Minibinder design against a CBS domain protein

The site on this CBS domain protein from Alphaproteobacteria mixes nonpolar side chains with charges of both signs and exposed backbone. A binder has to displace water from that surface while leaving its polar groups with suitable partners.

Target sequence: MIVRTILANKVGEVATMLPDQPVMDAAMLLASRQIGVVVVTTADNMVLGILSERDIVRRLAEAGARVLDAPVRTVMTTDVAICSPDEPLDVIMRRMTTGGFRHLPAVSAGRLLGVISMGDVVKYNLDQMEYVSRELNGYMLTA

The starting design is a 65-residue minibinder with two helices and a C-terminal tail.

Starting sequence: MPTRAERRRARRRLRRAFRRIAPELLRNRGSLPRGLRRVRVVARLFERQLERDDALDDLGDPPPY

Predicted complex (target, then binder):
């Protein structure tokens, strides 16, 4: 299983923003789509940074409501680990576990394709376990 | 993994922070409906953090996302 397969099943799940948009826009996207991160990109979809719901809440608690008016580029994480759509999923899981991050943008030819989350990896593993269990039960009942 | 006492303190800090911020969000940025929208959006984000086991506390650097 590779990253590309997971992304194909996640159509329409990527939230992106431009760097000069206010943090309030990020907050609205995160709240409305029930997602944990927004990817900050150039107009031609190159990754500039990532901004998490947790980061916004932390900044609000520390600095107050004025954070919402600041451009996302001033609060985003810029040292962003990325992955290739051709990376094996087990490698992705080890990278996330070792690095302590739960989201990884997938990039090809310098352009954002999507975001892989630890939740995606867990869901895939659970779906595979459920599929195998059903195939085994079907074999046992018909054998 | 944080203790139950640590989680309670973190939750208390988070609630206190929201109560402090809420009046600032309501201050007129053109209209009351806009202020109420800001409160609703921010409250939803804070509520989701309150549901987590880990706390928003004293991390000097932002964690990896």
């Amino acid at each position: 299983m590779i990253v590309r397969t997971i992304l194909a099943n996640k159509v329409g799940e990527v939230a992106t923003m431009l760097p000069d948009q206010p943090v309030m826009d990020a907050a609205m996207l995160l709240a409305s789509r029930q997602i944990g991160v927004v990817v900050v990109t150039t107009a031609d979809n190159m990754v500039l940074g990532i901004l998490s719901e947790r980061d916004i809440v932390r900044r609000l608690a520390e600095a107050g409501a004025r954070v919402l008016d600041a451009p996302v580029r001033t609060v985003m994480t810029t040292d962003v680990a990325i992955c290739s759509p051709d990376e094996p999923l087990d490698v992705i899981m080890r990278r996330m576990t070792t690095g302590g991050f739960r989201h990884l943008p997938a990039v090809s030819a310098g352009r954002l394709l999507g975001v892989i989350s630890m939740g995606d990896v867990v869901k895939y593993n659970l779906d595979q376990m459920e599929y195998v269990s059903r195939e085994l039960n079907g074999y046992m009942l018909t054998a | 993994m944080p203790t139950r006492a640590e989680r309670r303190r973190a939750r208390r800090r988070l609630r206190r922070a929201f109560r402090r911020i809420a009046p600032e969000l309501l201050r007129n940025r053109g209209s009351l409906p806009r202020g109420l929208r800001r409160v609703r959006v921010v409250a939803r984000l804070f509520e989701r953090q309150l549901e987590r086991d880990d706390a928003l506390d004293d991390l000097g650097d932002p964690p990896p996302y």

All structures and changes in binding described here are computed, and none is confirmed by measurement. Each design applies script-chosen edits to the baseline, meaning the best binder so far, and is compared with it. Target residues are labelled as such, and all others belong to the binder.

1. For the L45D/F46L variant, the predicted strength of binding shrinks sharply. In the second helix of the baseline, L45 rests on target A27, L30, A31 and E53, while F46 covers target V57 and L60. The variant has no reliable placement. Putting a carboxylate among nonpolar groups and beside a glutamate is probably costly, though the loss of the aromatic ring may also matter. The starting design remains the baseline.

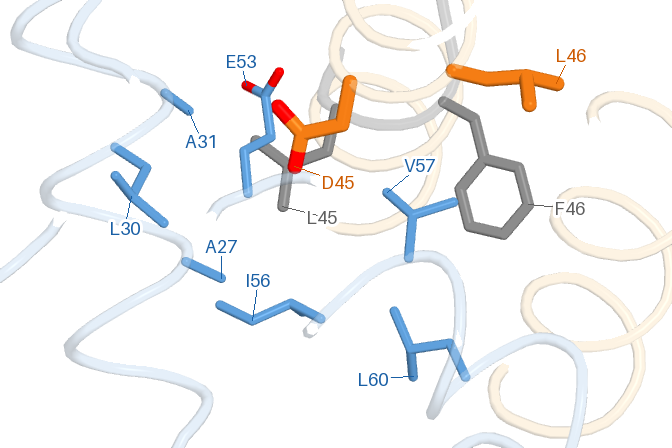
L45D/F46L laid onto the earlier pose near target A27, E53, V57 and L60, with old side chains gray, new ones orange and target residues blue. Each close-up shows one of several predicted models, with close polar atoms joined by dashes; the text follows the consensus of the predictions, so the two can differ.

2. If V42L/F46L/L59F is tested, it is predicted to come out far behind the baseline. Before the edits, V42 meets target L60 and L68, F46 lies alongside it, and L59 in the tail has no lasting partner. Afterwards the binding mode is uncertain. The edits all keep nonpolar character, which suggests that shape matters as well, but none can be singled out. They are discarded.

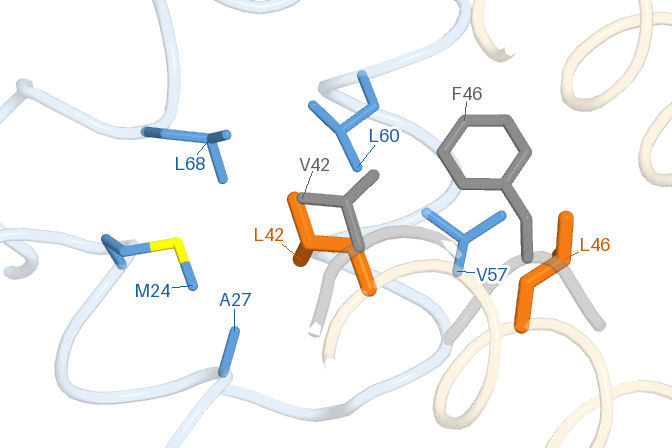
V42L and F46L beside target V57, L60 and L68.

3. The I21V/R38H/V41T variant, modelled in complex with the target, is seemingly no different as a binder. In the first helix, V21 keeps target L60 and G64 and adds target A65. In the second, H38 stays on target M24, and T41 retains valine's contacts with target M24, A27 and M28. Contact with target L68 passes from V42 to L25, while R44 and Q49 lose hydrogen bonds. Gains and losses may cancel, and the baseline stands.

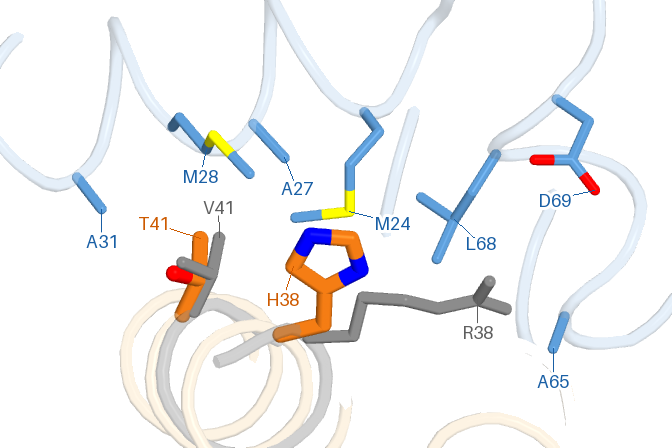
V41T and R38H with target M24, A27, M28 and A31.

4. For the binder in complex with the target, L14N/L45E/F46Y is predicted to reduce affinity greatly. L14 only grazes target V57, whereas L45 and F46 sit in the middle of the nonpolar interface. No dependable complex emerges. All three edits add polarity, and an acid near target E53 is a plausible liability, although its effect is not isolated. Nothing is carried forward.

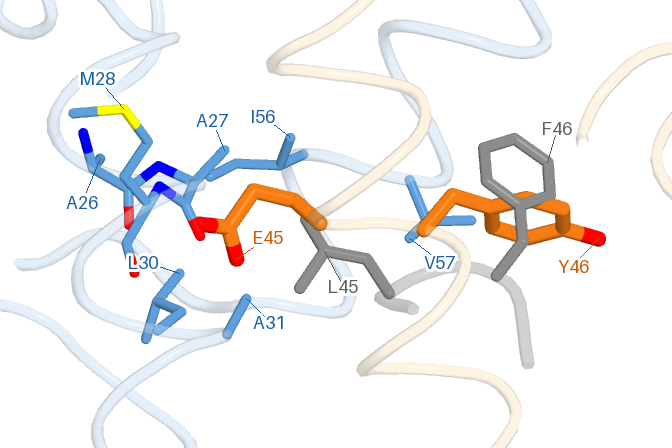
L45E and F46Y superimposed on the earlier pose, with target A27, L30, A31 and V57.

5. For the A17L/L45K variant, computed binding strength falls steeply. The small A17 in the first helix sits against target A61, where leucine might crowd the fit. Lysine at 45 could in principle pair with target E53, but it also brings charge to the patch around target A27, L30 and A31. The variant cannot be placed well enough to check either idea, and it is dropped.

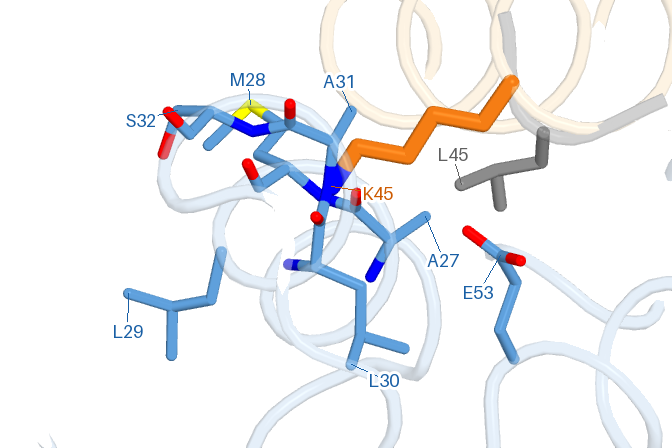
L45K laid onto the earlier pose among target A27, L30, A31 and E53.

6. If R29Y/L59Y is tested, it is expected to come out about level with the baseline. In the first helix, Y29 replaces a salt bridge to target D69 with a hydrogen bond and leans on target M24 and L68. Y59 merely brushes target R102. The second helix gains packing on target M28, but V41 leaves target M24 and V42 leaves target L60. This looks like an even trade, and the edits are not kept.

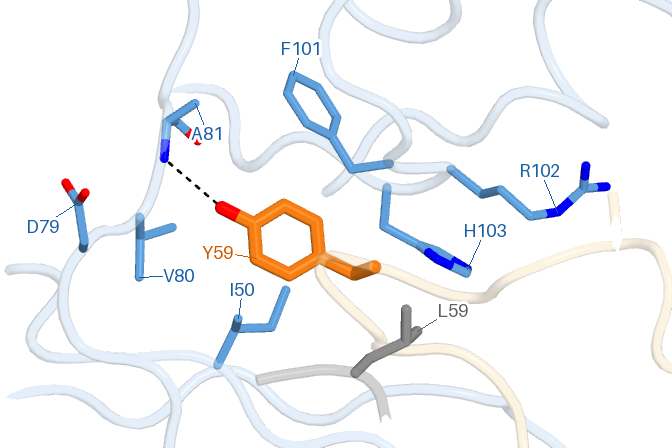
L59Y near target F101, R102 and H103, with the old binder laid onto the new pose.

7. The R37A/R38K/F46Y variant, modelled with the target, appears to be a much weaker binder. In the baseline, R37 skims target M28, R38 lies on target M24, and F46 covers target V57 and L60. The variant finds no convincing position. Tyrosine's hydroxyl may sit poorly on that hydrocarbon surface, though removing the arginines could contribute. The baseline is unchanged.

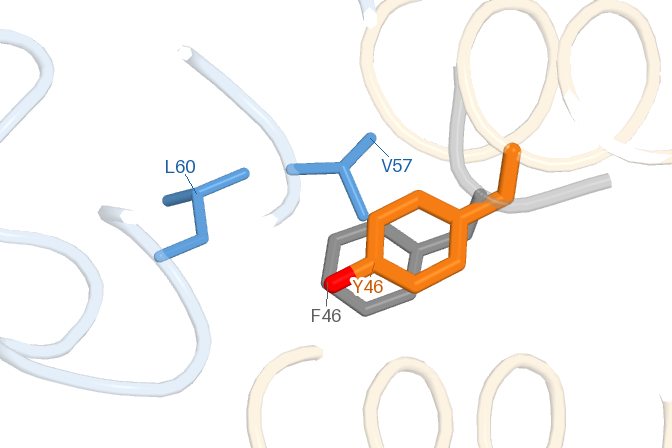
F46Y next to target V57 and L60.

8. In the modelled complex, I21V/R38H is an affinity-enhancing change. V21 holds target L60 and moves from target G64 to A65, while H38 reaches target M28 as well as M24. A flat imidazole may suit these flexible methionines, although credit belongs to the pair of edits. V42 loses target L68 and L56 loses target R54. Design 3 differs only by V41T, so threonine there apparently cancels the gain, perhaps by burying a hydroxyl. I21V/R38H becomes the baseline.

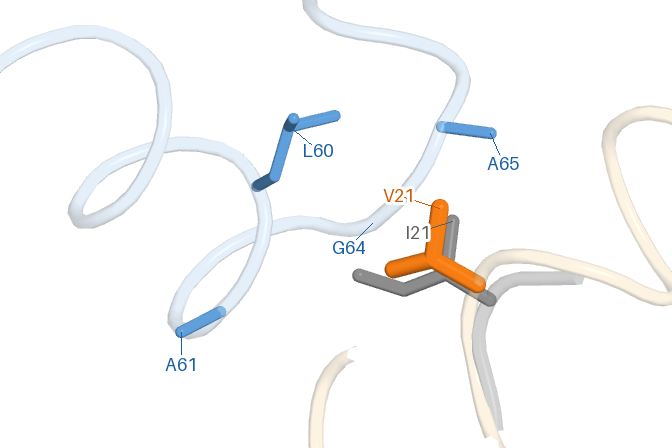
I21V beside target L60, A61, G64 and A65.

9. For the L25R/L45V/F46S variant, predicted binding weakens greatly. L25 in the first helix normally touches target A65, while L45 and F46 span target A27, A31, E53, V57 and L60. The new contacts cannot be assigned with confidence. Shortening both central side chains probably leaves that surface poorly covered, and the new arginine puts charge at another nonpolar contact. The edits are rejected.

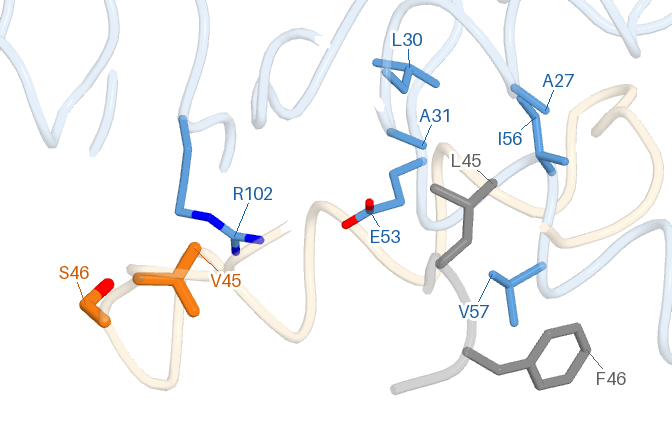
L45V and F46S overlaid on the earlier pose, with target A27, A31, E53 and V57.

10. If E24R/H38N/F46Y is tested, it is predicted to trail the baseline by a wide margin. E24 rests on target A65 and hydrogen-bonds to its backbone, and H38 covers target M24 and M28. The variant has no well-defined complex. F46Y recurs from designs 4 and 7, which casts suspicion on the hydroxyl, but the accompanying edits also alter interface residues. The baseline holds.

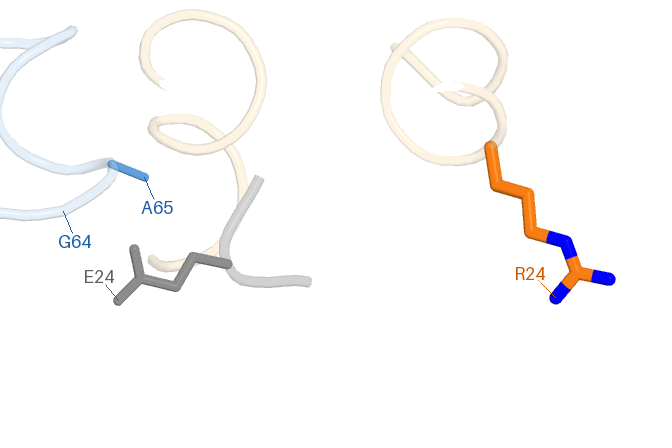
E24R laid onto the earlier pose beside target G64 and A65.

11. The R29P/R52Q/P62D variant, modelled in complex with the target, is seemingly a weaker binder. Q52 removes a positive charge near target R54 and R102, and D62 in the tail forms a salt bridge with target R54. However, P29 gives up the bridge to target D69, H38 loses target M28, and Y65 loses target V80. These losses, perhaps with proline disturbing the first helix, seem to outweigh the better charge pairing. The design is set aside.

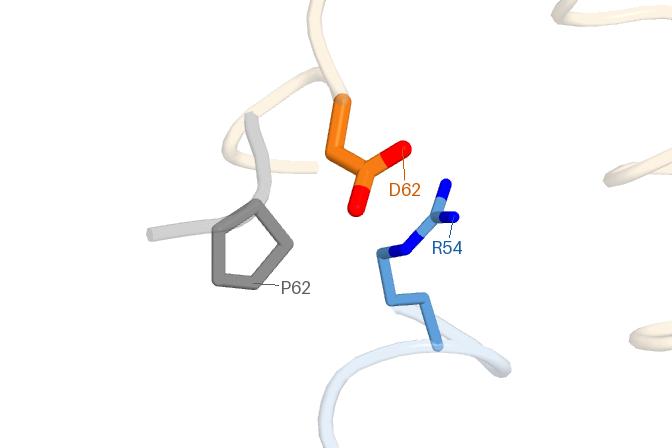
P62D and target R54, with the old binder superimposed on the new pose.

12. For the binder in complex with the target, V21H/H38V/L45M is computed to cause a large loss of affinity. The edits replace V21 on target L60 and A65, H38 on target M24 and M28, and L45 on target A27, A31 and E53. No trustworthy placement results. Methionine is a fairly conservative substitute for leucine, but with three packing positions altered the cause stays open. None of the edits is retained.

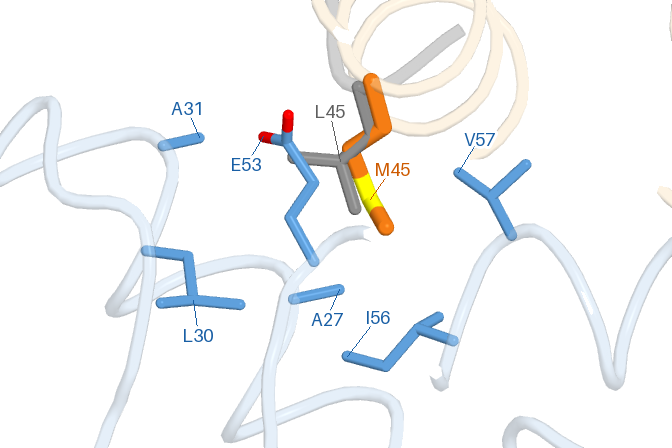
L45M among target A27, A31, E53 and I56.

13. For the E24Q/N28R/R52Q variant, the predicted strength of binding grows. Where N28 has no regular partner, R28 lies along target A65 and R66 and forms a salt bridge with target D69. Q24 keeps the hydrogen bond to the backbone of target A65. Q52 makes no lasting contact but removes the like charge near target R54 and R102. Better charge matching plausibly outweighs some lost packing at L25, H38 and V42, though no edit is isolated. All three enter the baseline.

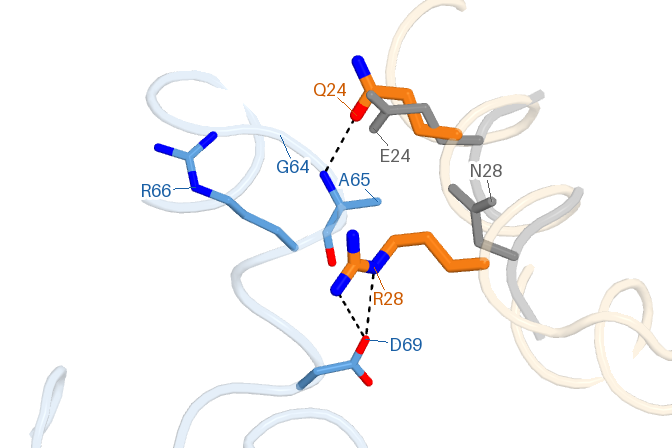
E24Q and N28R with target A65, R66 and D69.

14. If R8E/V41A is tested, it is expected to fall far behind the baseline. R8 has no consistent contact, while V41 nestles among target M24, A27 and M28. The variant's position is unresolved. Alanine probably underfills this patch, which together with the threonine result suggests a need for nonpolar bulk. An indirect effect of the charge reversal at 8 remains possible. Both edits are dropped.

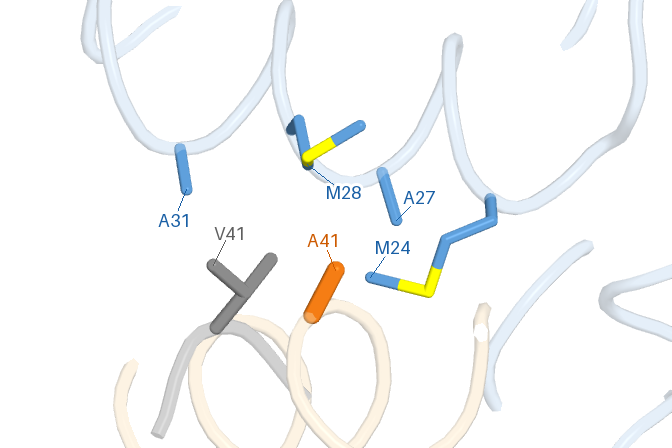
V41A laid onto the earlier pose near target M24, A27, M28 and A31.

15. The R44K/R48L variant, modelled against the target, looks like a far weaker binder. In the second helix, R44 touches target A31, and R48 both pairs with target E53 and hydrogen-bonds to the backbone of target L30. No reliable complex is obtained. Leucine can make neither polar interaction, so R48L is the likelier cause, although the edits are not separated. The baseline stays.

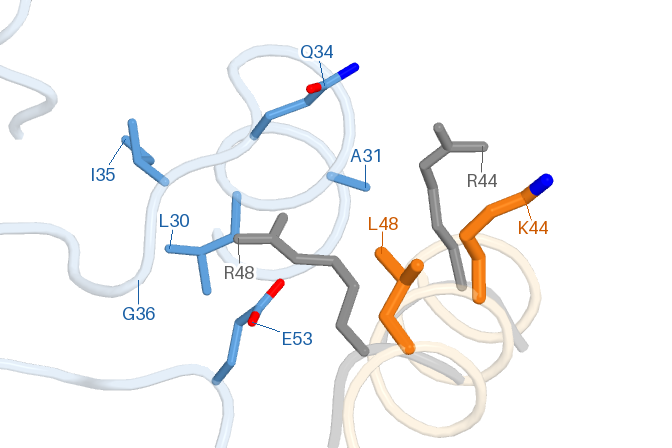
R48L and R44K overlaid on the earlier pose beside target L30, A31 and E53.

16. In the modelled complex, R20Y/Y65W is a strongly affinity-reducing change. The terminal Y65 fits among target I50, T77, V80, F101 and H103, with hydrogen bonds to target A81, R102 and H103. W65 only skirts target R102 and H103, suggesting that the larger ring does not fit. Y20 also trades a hydrogen bond to the backbone of target A61 for packing on target G64. Q24 and L25 regain packing on target A65, apparently without compensating. Neither edit is kept.

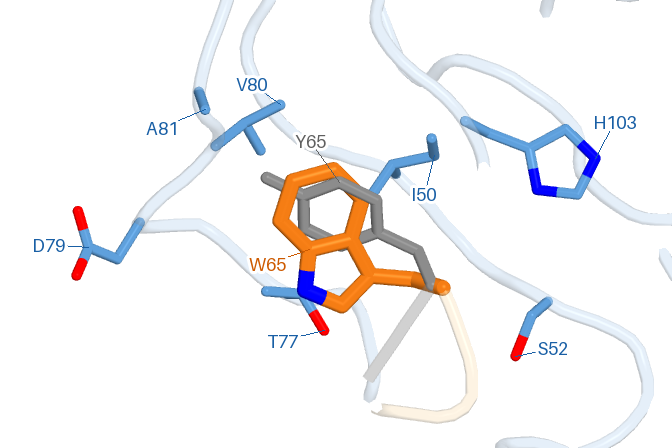
Y65W with target I50, T77, V80, A81 and H103.

17. For the Q24E/P64R variant, computed binding strength drops sharply. E24 keeps the hydrogen bond to target A65 and adds packing there. R64 exchanges proline's backbone hydrogen bond to target S52 for bonds to the backbone of target G99 and G100. D53 gains a salt bridge with target R54, while R48 loses its bond to target L30. These mixed changes do not explain so large a drop. The baseline is retained.

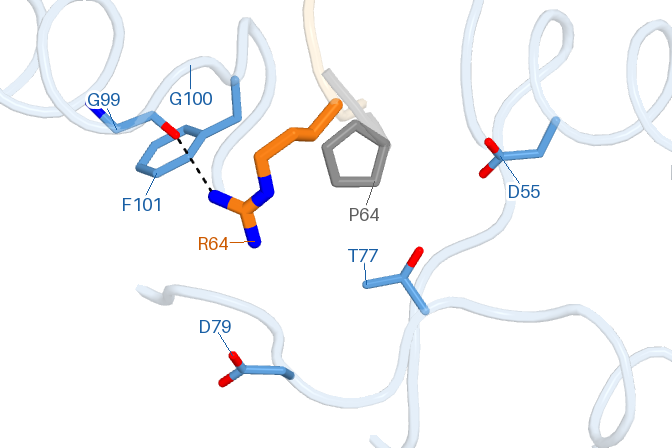
P64R near target G99, G100 and F101.

18. If R12Q/L56D/P64R is tested, it is predicted to finish roughly level with the baseline. Position 12 stays out of the interface, while D56 forms a salt bridge with target R54 where leucine has no stable contact. R64 and D53 make the same contacts as in design 17. P64R is therefore tolerable in some settings: the new bridge may offset a cost, or Q24E may account for the earlier drop. The edits are not adopted.

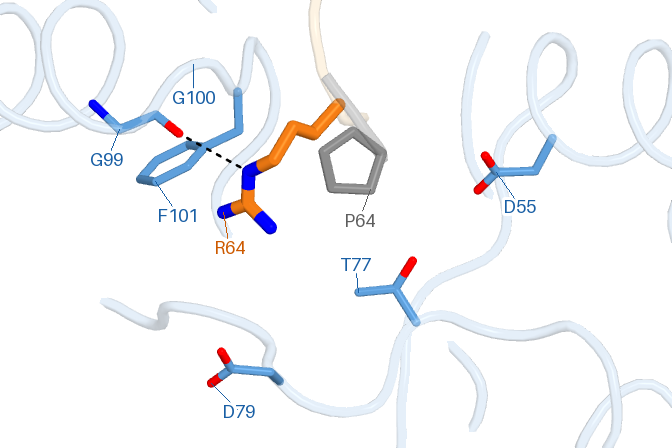
P64R with target D55, D79, G99 and G100.

19. The R20Q/R29K/F46Y variant, modelled in complex with the target, is seemingly a much weaker binder. In the baseline, R20 bonds to the backbone of target A61, R29 pairs with target D69, and F46 covers target V57 and L60. The variant cannot be positioned reliably. Glutamine and lysine could in principle keep those polar roles, so the tyrosine hydroxyl is again a plausible but unproven cause. The baseline does not change.

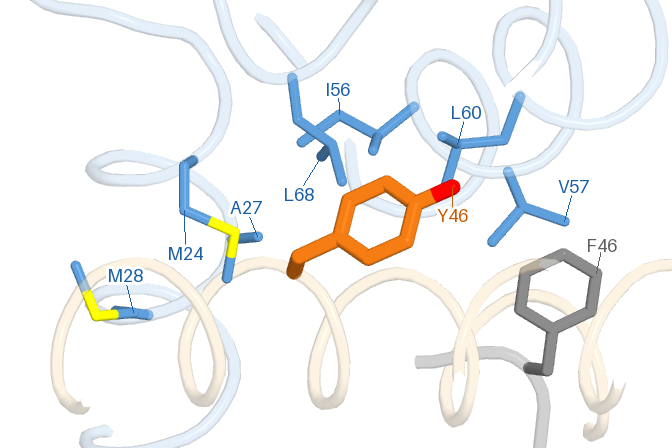
F46Y laid onto the earlier pose among target I56, V57, L60 and L68.

The best overall is design 13, which carries I21V/E24Q/N28R/R38H/R52Q relative to the start. It is predicted to bind far better than the starting design, and its interface is modelled with confidence.

Final sequence: MPTRAERRRARRRLRRAFRRVAPQLLRRRGSLPRGLRHVRVVARLFERQLEQDDALDDLGDPPPY

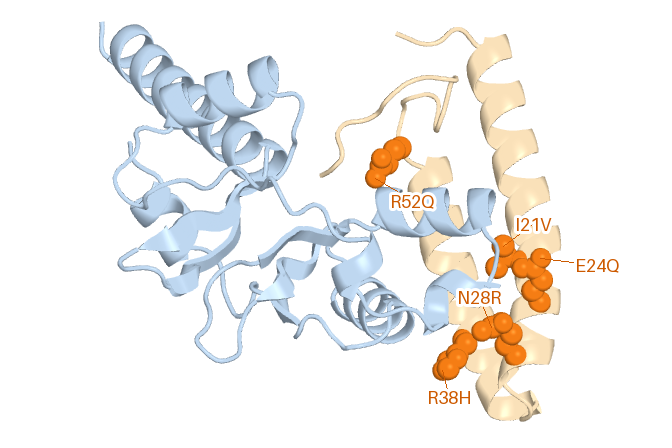
The final complex, with the target pale blue, the binder pale orange and the side chains that differ from the start as orange spheres.

The predictions favor a closely fitted nonpolar center on the second helix: V41 on target M24, A27 and M28, V42 on target L68, L45 on target A27, A31 and I56, and F46 on target V57 and L60. Every design that alters 45 or 46 fares far worse, even with conservative substitutions, though always alongside other edits. Next to this center, V21 and H38 are favored as a pair.

Around the rim, the predictions favor complementary charges and hydrogen bond donors. R28 and R29 face target D69, R48 pairs with target E53, and R20 and Q24 reach the backbone of target A61 and A65. Neutral Q52 avoids repulsion from target R54 and R102, although it comes with an improvement only alongside E24Q/N28R. In the tail, Y65 combines ring packing with hydrogen bonds around target A81 and H103, while positions 56, 59 and 64 accept change in some combinations.

The edits to avoid, on these predictions, are those that add charge or polarity to the center, shrink or reshape its side chains, remove the polar partners of target E53 and D69, or enlarge the terminal tyrosine.